The target is a YkgJ family cysteine cluster protein from Methanogenium.

Target sequence: MEKVHDLAEEIRKTGFQCLMCGGCCARGEDDGMLVLVSAPEIRAIMDHTGLAWDEIAEPYPEWIPAEGGGEFTLAWCLRRTEKACIFLDEQKRCTIYPARPLICRTYPFALEEGSLSVYACPGTGHTPSCSEAETLAEECIRRDSAETKDAERTREIFMTMELGPNEHAVVDSEGVKRIWVK

Starting binder sequence: MKRLRQELRAMGYDPAARDLYEEFNEFARAVENGESGLSDEEVEEVVDEYAEIFEKLWRKHMKKLRNGNRKKR

Computed backbone of the complex, before any changes:
């Protein structure tokens, strides 16, 4: 309650209006601008689009050696074309707008360690206020809570997992998802 | 102890976690070799203290990861 109000005031002072530039969905240099997604977020996209998991997501590309000789990664990312997120259309609009991952709903704002963080976006600084400040504040708080819970569940799974040689897996909040590599 | 070692290893590219991983491994070797001088209860207390620190580092690590190399304004 008080936190939503305070956060919304900080967002208003920053000022924001989406310019529909598509930059946050674009493939950056050196594979930057990854959209990390949780298992629940992937399933919401599956429900919205009818696509399979493997058509939506791919492993986060930083692999960590396991004690048993395999490798794992701690997240999924939305799949990308050579230019952008697979859901960015030619008019620079998101084809899954109602089912967007939480980061896509709040960017360029995030709640980090109890305070507002503002990421690079050409839409910041526009107008002296933001008409959607309360909605953005609520979404930042929702994202922070959901990601905290997801991280805790993922840790519990990670603490008990076992991988053997030549195994590759994504560890998420639902379990250890083994994948095959050539 | 195996589980805690695995958690620390997952964060091993974070300098703070790497230092704590090495420190914990030295402690673990001393316990396994009978060189710690600690009772089973005292060992468990030390392990619990490390586990609390690592849980906090895990949360920070996972939150940072979720921002996907985006740059702050």
């Amino acid at each position: 309650m008080e936190k939503v109000h305070d956060l919304a005031e900080e967002i208003r002072k920053t000022g924001f209006q989406c310019l529909m530039c598509g930059g946050c969905c674009a493939r950056g240099e050196d594979d930057g601008m990854l959209v990390l997604v949780s298992a629940p977020e992937i399933r919401a996209i599956m429900d919205h689009t009818g696509l399979a998991w493997d058509e939506i997501a791919e492993p986060y590309p930083e692999w960590i050696p396991a004690e048993g000789g395999g490798e794992f990664t701690l997240a999924w990312c939305l799949r990308r074309t050579e230019k952008a997120c697979i859901f960015l259309d030619e008019q620079k609009r998101c084809t899954i707008y109602p089912a967007r991952p939480l980061i896509c709903r709040t960017y360029p704002f995030a709640l980090e360690e109890g305070s507002l963080s503002v990421y690079a976006c050409p839409g910041t600084g526009h107008t002296p206020s933001c008409s959607e400040a309360e909605t953005l504040a609520e979404e930042c708080i929702r994202r922070d809570s959901a990601e905290t819970k997801d991280a805790e569940r993922t840790r519990e799974i990670f603490m008990t997992m076992e991988l053997g040689p030549n195994e590759h897996a994504v560890v998420d909040s639902e379990g250890v998802k083994r994948i095959w590599v050539k | 102890m195996k589980r805690l070692r695995q958690e620390l290893r997952a964060m091993g590219y974070d300098p703070a976690a790497r230092d704590l991983y090495e420190e914990f491994n030295e402690f673990a070797r001393a316990v396994e070799n009978g060189e710690s001088g600690l009772s089973d209860e005292e060992v468990e207390e030390v392990v619990d203290e490390y586990a609390e620190i690592f849980e906090k580092l895990w949360r920070k690590h996972m939150k940072k990861l979720r921002n996907g190399n985006r740059k702050k304004r």

All structures and binding outcomes described here are computational predictions, not laboratory measurements.

## Candidate 1: Q6M

After Q6M, the predicted affinity for the target was about the same. In the binder's first helix, Q6 had rested against the target's F158, whereas methionine leaned on neighbouring M159. Trading one nonpolar partner for another apparently offered little, and the starting design remained the baseline.

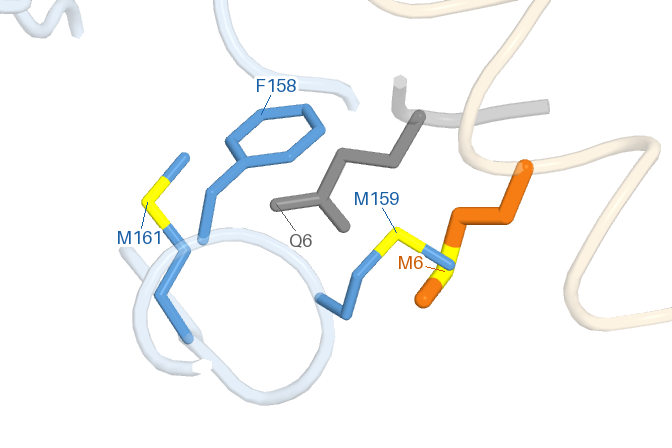
Q6M near the target's F158, M159 and M161, with the old side chain in gray, the new one in orange and target residues in blue. Here and below, any dashes link polar atoms that lie close in one sampled model; the text goes by what most predictions agree on, which may be fewer bonds.

## Candidate 2: W58K and K72I

Carrying W58K and K72I, the design was predicted to bind far more weakly than the baseline. W58, in the third helix, had nestled among the target's L74, T154, R155 and F158 and hydrogen-bonded to the backbone of A151. In the binder's tail, K72 had formed a salt bridge with the target's E112 and touched Y119.

The candidate could not be placed reliably on the target, so its new contacts were unknown. Lysine lacks tryptophan's broad aromatic face and isoleucine cannot form a salt bridge, so either change, or both, could have caused the drop. Neither was kept.

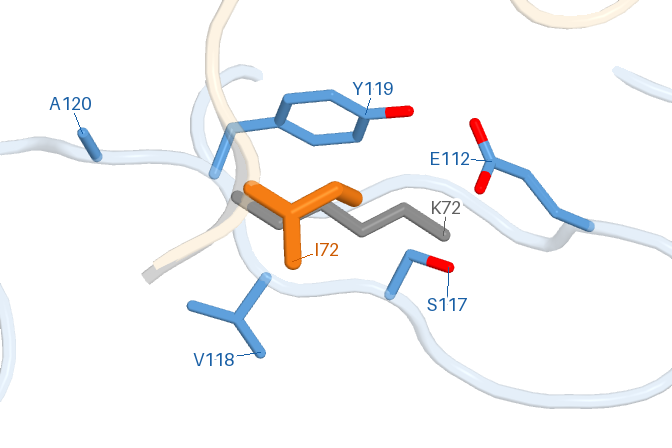
K72I with the target's E112, V118 and Y119.

## Candidate 3: R73F

I'd call R73F neutral for predicted binding. At the tip of the binder's tail, phenylalanine lay against the target's Y119 and A120, where arginine had touched V118. Both made the same backbone-to-backbone hydrogen bond with V118, which may have mattered more than either side chain. The baseline kept R73.

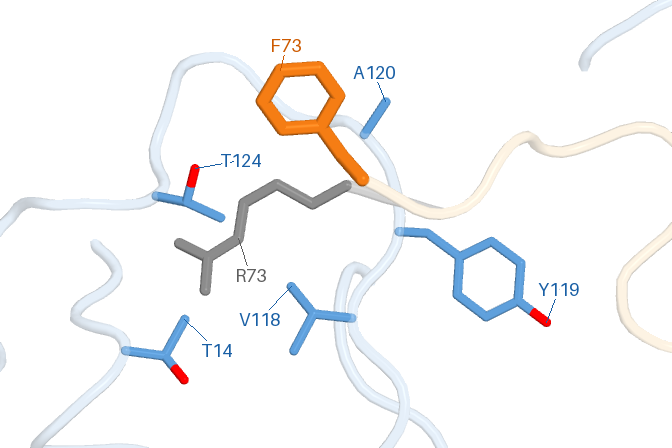
R73F beside the target's V118, Y119 and A120.

## Candidate 4: R73Y

After R73Y, the computed affinity was essentially unchanged. Tyrosine preserved both the backbone hydrogen bond and the packing with the target's V118, and also reached Y119 and T124. Extra contact at a chain end, which is often mobile, seemed to be worth little, and the change was set aside.

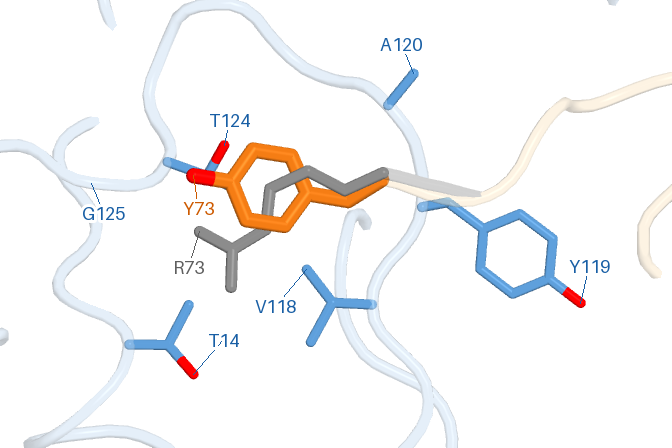
R73Y alongside the target's V118, Y119 and T124.

## Candidate 5: K71R

Carrying K71R, the design was expected to bind no differently from the baseline. This tail position held the target's A120 through a hydrogen bond between backbones, which arginine made just as lysine had. Elsewhere, the binder's E55 came near the target's similarly charged E152, and the binder's K63 lost its hydrogen bond to the backbone of target D144. K71 stayed.

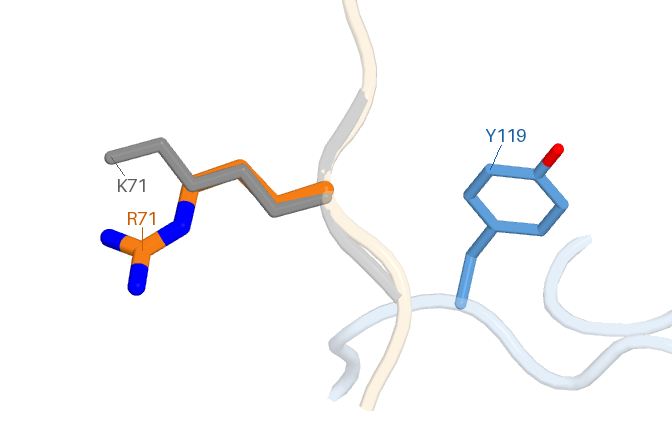
K71R near the target's Y119.

## Candidate 6: Q6I and E55D

I'd call Q6I with E55D a draw for modelled binding. Isoleucine touched the target's F158, as glutamine had. In the third helix, aspartate formed a salt bridge with the target's R155, where glutamate had only rested against it.

Meanwhile, the binder's K63 lost its hydrogen bonds to the target's D144 and T148 and its contact with E147. Gains and losses may have cancelled, and neither change was carried forward.

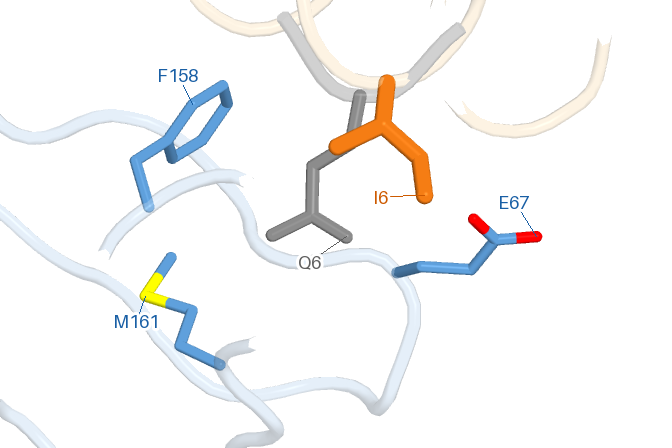
Q6I with the target's E67, F158 and M161.

## Candidate 7: K63N

After K63N, the predicted affinity stayed about level. From the third helix, lysine had made a salt bridge with the target's D144, hydrogen-bonded to that residue's backbone and to T148, and lain along E147 and T148. The shorter, uncharged asparagine found no lasting partner.

That network evidently contributed less than its appearance suggested, perhaps because polar groups must give up favorable interactions with water to pair with each other. The baseline retained K63.

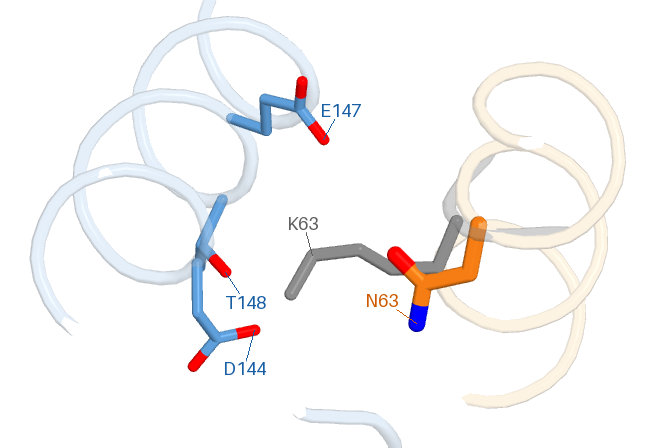
K63N with the target's D144, E147 and T148.

## Candidate 8: D14L and A51L

Carrying D14L and A51L, the design was predicted to be a far stronger binder than the baseline. In the loop after the first helix, D14 had made no consistent contact with the target, but leucine settled against the target's F72 and F158. The binder's neighbouring Y13 also gained contacts with the target's A66, E67 and M161, while the binder's E7 lost its salt bridge to target R155. In the third helix, A51 had only grazed R155, and its replacement had no persistent contact with the target.

Replacing a charge with a nonpolar side chain beside an aromatic patch was a plausible source of the gain. However, neither change was tested alone, and A51L could have helped indirectly. Both entered the new baseline.

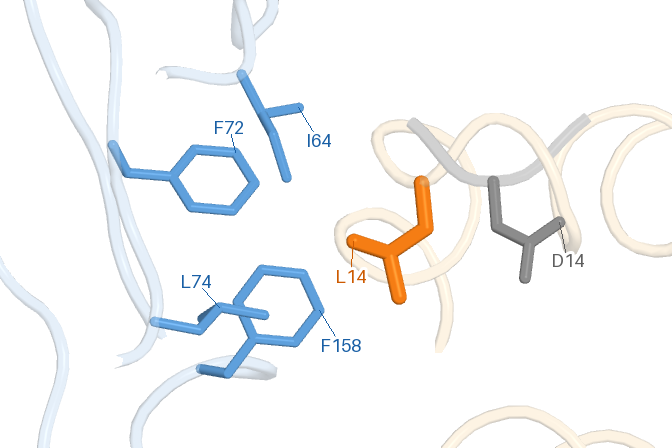
D14L near the target's I64, F72, L74 and F158, with the old binder laid onto the new pose.

## Candidate 9: D19E

I'd call D19E neutral for computed binding. Neither aspartate nor glutamate engaged the target steadily from this position in the second helix. Lengthening the side chain while keeping its charge presumably left the interface undisturbed, and the change was not kept.

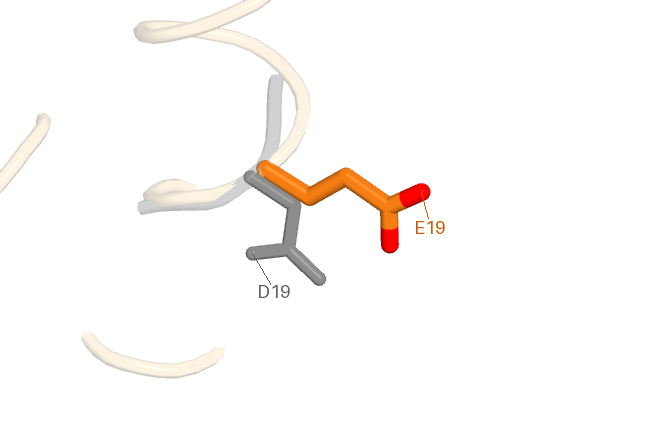
D19E, with no target residue close enough to be drawn.

## Candidate 10: A16F

After A16F, the predicted affinity for the target was higher. Neither alanine nor phenylalanine made lasting contact with the target from this loop position. Farther away, the binder's W58 gained packing with target A151 and its K63 regained contact with target E147, while its N69 lost a hydrogen bond to the backbone of target D31.

These shifts did not clearly explain the result, though the larger ring may have steadied the binder's own fold. A16F joined the baseline.

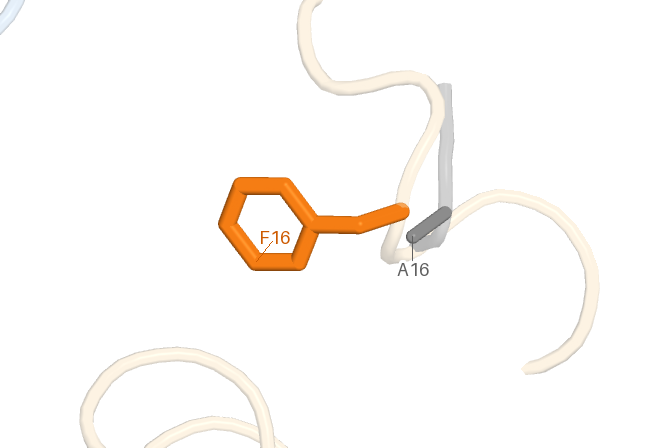
A16F, with no target residue near enough to appear.

## Candidate 11: E7L

Carrying E7L, the design was expected to bind more strongly than the baseline. By this point, E7 in the first helix touched only the target's M159, having lost its salt bridge in candidate 8. Leucine kept the M159 contact and was probably a better match for that nonpolar side chain than an unpaired charge.

Nearby, the binder's Q6 reached M159 too, and its R9 and Y13 gained a salt bridge and a hydrogen bond, respectively, with the target's E67. The binder's L14 lost contact with target F72. E7L was carried forward.

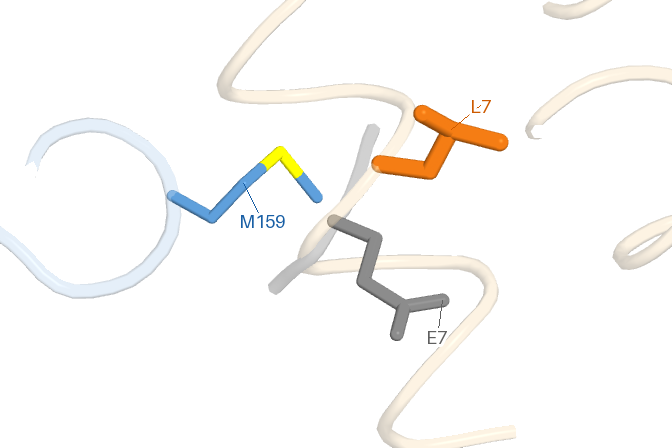
E7L beside the target's M159.

## Candidate 12: R73M

I'd call R73M a tie with the baseline in predicted binding. Methionine retained arginine's backbone hydrogen bond and packing with the target's V118 and spread onto Y119, A120 and T124. As with tyrosine, covering more surface here brought no clear benefit, so R73 stayed.

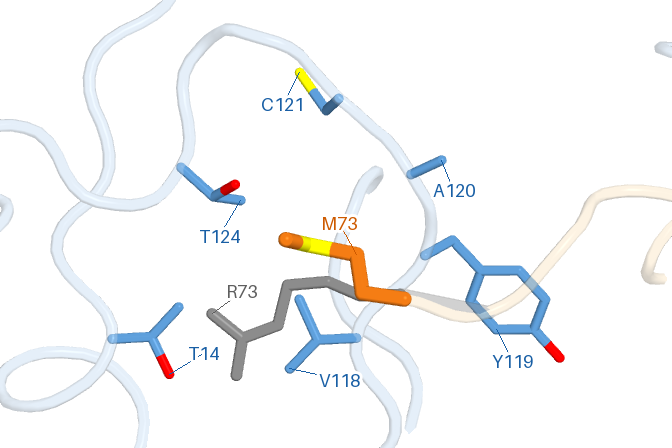
R73M with the target's V118, Y119, A120 and T124.

## Candidate 13: F54Y and N67M

After F54Y and N67M, both in the third helix, the modelled affinity was about the same. Tyrosine sat against the target's R155 and M159, just as phenylalanine had. Methionine gave up asparagine's hydrogen bonds to the target's E112, Y119 and R143, but still touched Y119 and added I103.

New nonpolar contact may have compensated for the lost hydrogen bonds, although the pairing hid each change's own effect. Neither was adopted.

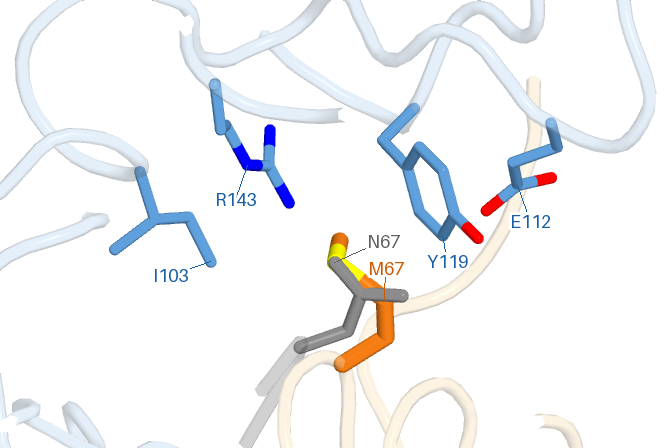
N67M among the target's I103, E112, Y119 and R143.

## Candidate 14: E55R

Carrying E55R, the design was predicted to bind much like the baseline, in which E55 now formed a salt bridge with the target's R155. Arginine paired with the target's E152 instead, but brought a positive charge close to R155, and the binder's R59 lost its own bridge to E152.

With opposite charges side by side on the target, either charge on the binder probably met a mix of attraction and repulsion. The baseline kept E55.

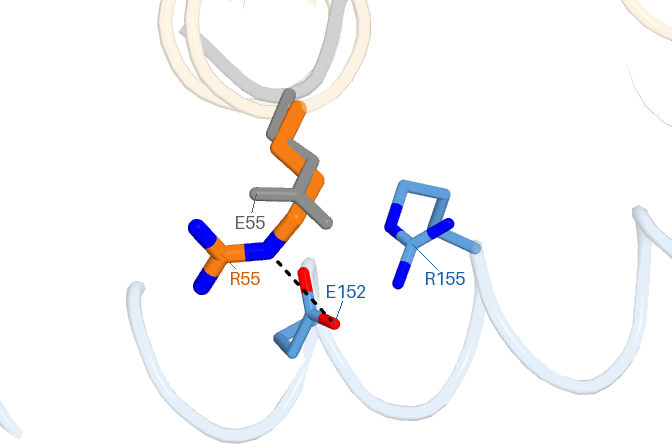
E55R near the target's E152 and R155.

## Candidate 15: Y13R and K60R

I'd call Y13R with K60R neutral for predicted binding. Y13 had touched the target's A66, E67, F72, F158 and M161 and hydrogen-bonded to E67. Arginine kept the F158 contact and bonded to the backbone of M161. In the third helix, K60 had lacked a regular partner, whereas R60 formed a salt bridge with the target's E113.

The binder's R9 also gained a bridge to target E162, and its L14 and P15 reached the target's F72 and I64, although its L7 left target M159. The new interactions may have offset the lost packing. The baseline stood.

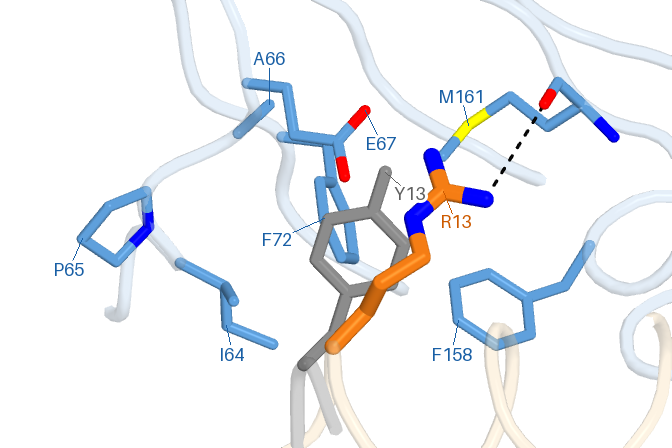
Y13R with the target's A66, E67, F72, F158 and M161.

## Candidate 16: R73K

After R73K, the computed affinity barely moved. Lysine preserved the positive charge, along with the backbone hydrogen bond and packing at the target's V118, and added contact and a hydrogen bond with T124. This again suggested that the side chain mattered little here, and the change was not kept.

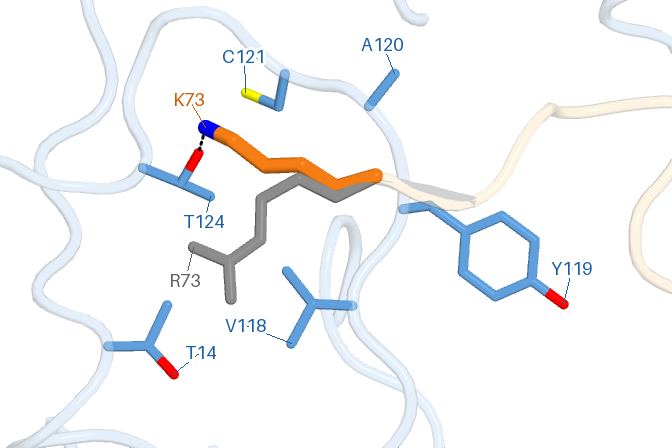
R73K beside the target's V118 and T124.

## What this target wants from a binder

The best design was candidate 11, which carried E7L, D14L, A16F and A51L and was predicted to bind far more strongly than the start.

Final binder sequence: MKRLRQLLRAMGYLPFARDLYEEFNEFARAVENGESGLSDEEVEEVVDEYLEIFEKLWRKHMKKLRNGNRKKR

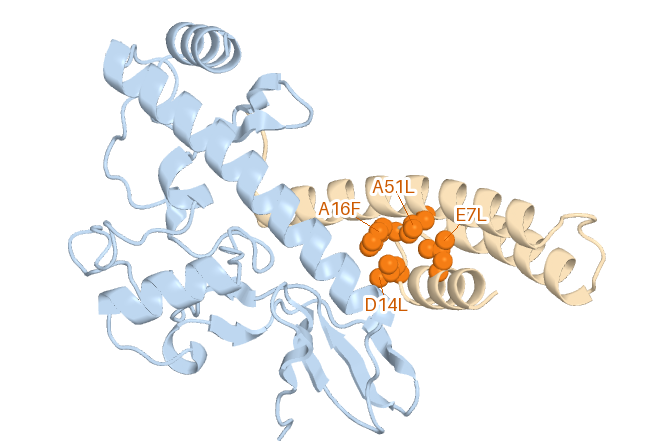
The whole final complex, with the target in pale blue, the binder in pale orange and the side chains that differ from the start as orange spheres.

The predictions favor nonpolar side chains facing the target's F158 and M159. In the confidently modelled final complex, the binder's L7, A10, Y13, L14, F54 and W58 covered this patch. Leucine was preferred to an acidic residue at binder position 7 and, together with A51L, at position 14. Phenylalanine was favored at position 16, even without steady target contact.

Along the binder's third helix, nonpolar M62 and L65 met the target's L74, L36 and Y60, while positively charged R59, K63 and R66 on the binder paired with the target's E152, D144, E41 and E147. In the tail, the binder's R70 bonded to the backbone of target M33 and L34, and its K72 bridged to target E112. Binder positions 68, 71 and 73 attached through their backbones. Several of these positions were never varied, so their preferences rest on the structure alone.

The substitutions tried singly at binder positions 6, 55, 63, 71 and 73 made little difference, even when they added contacts. The predictions instead favor keeping acidic side chains off the target's nonpolar patch and preserving the aromatic W58 and charged K72, whose joint replacement was the clearest thing to avoid.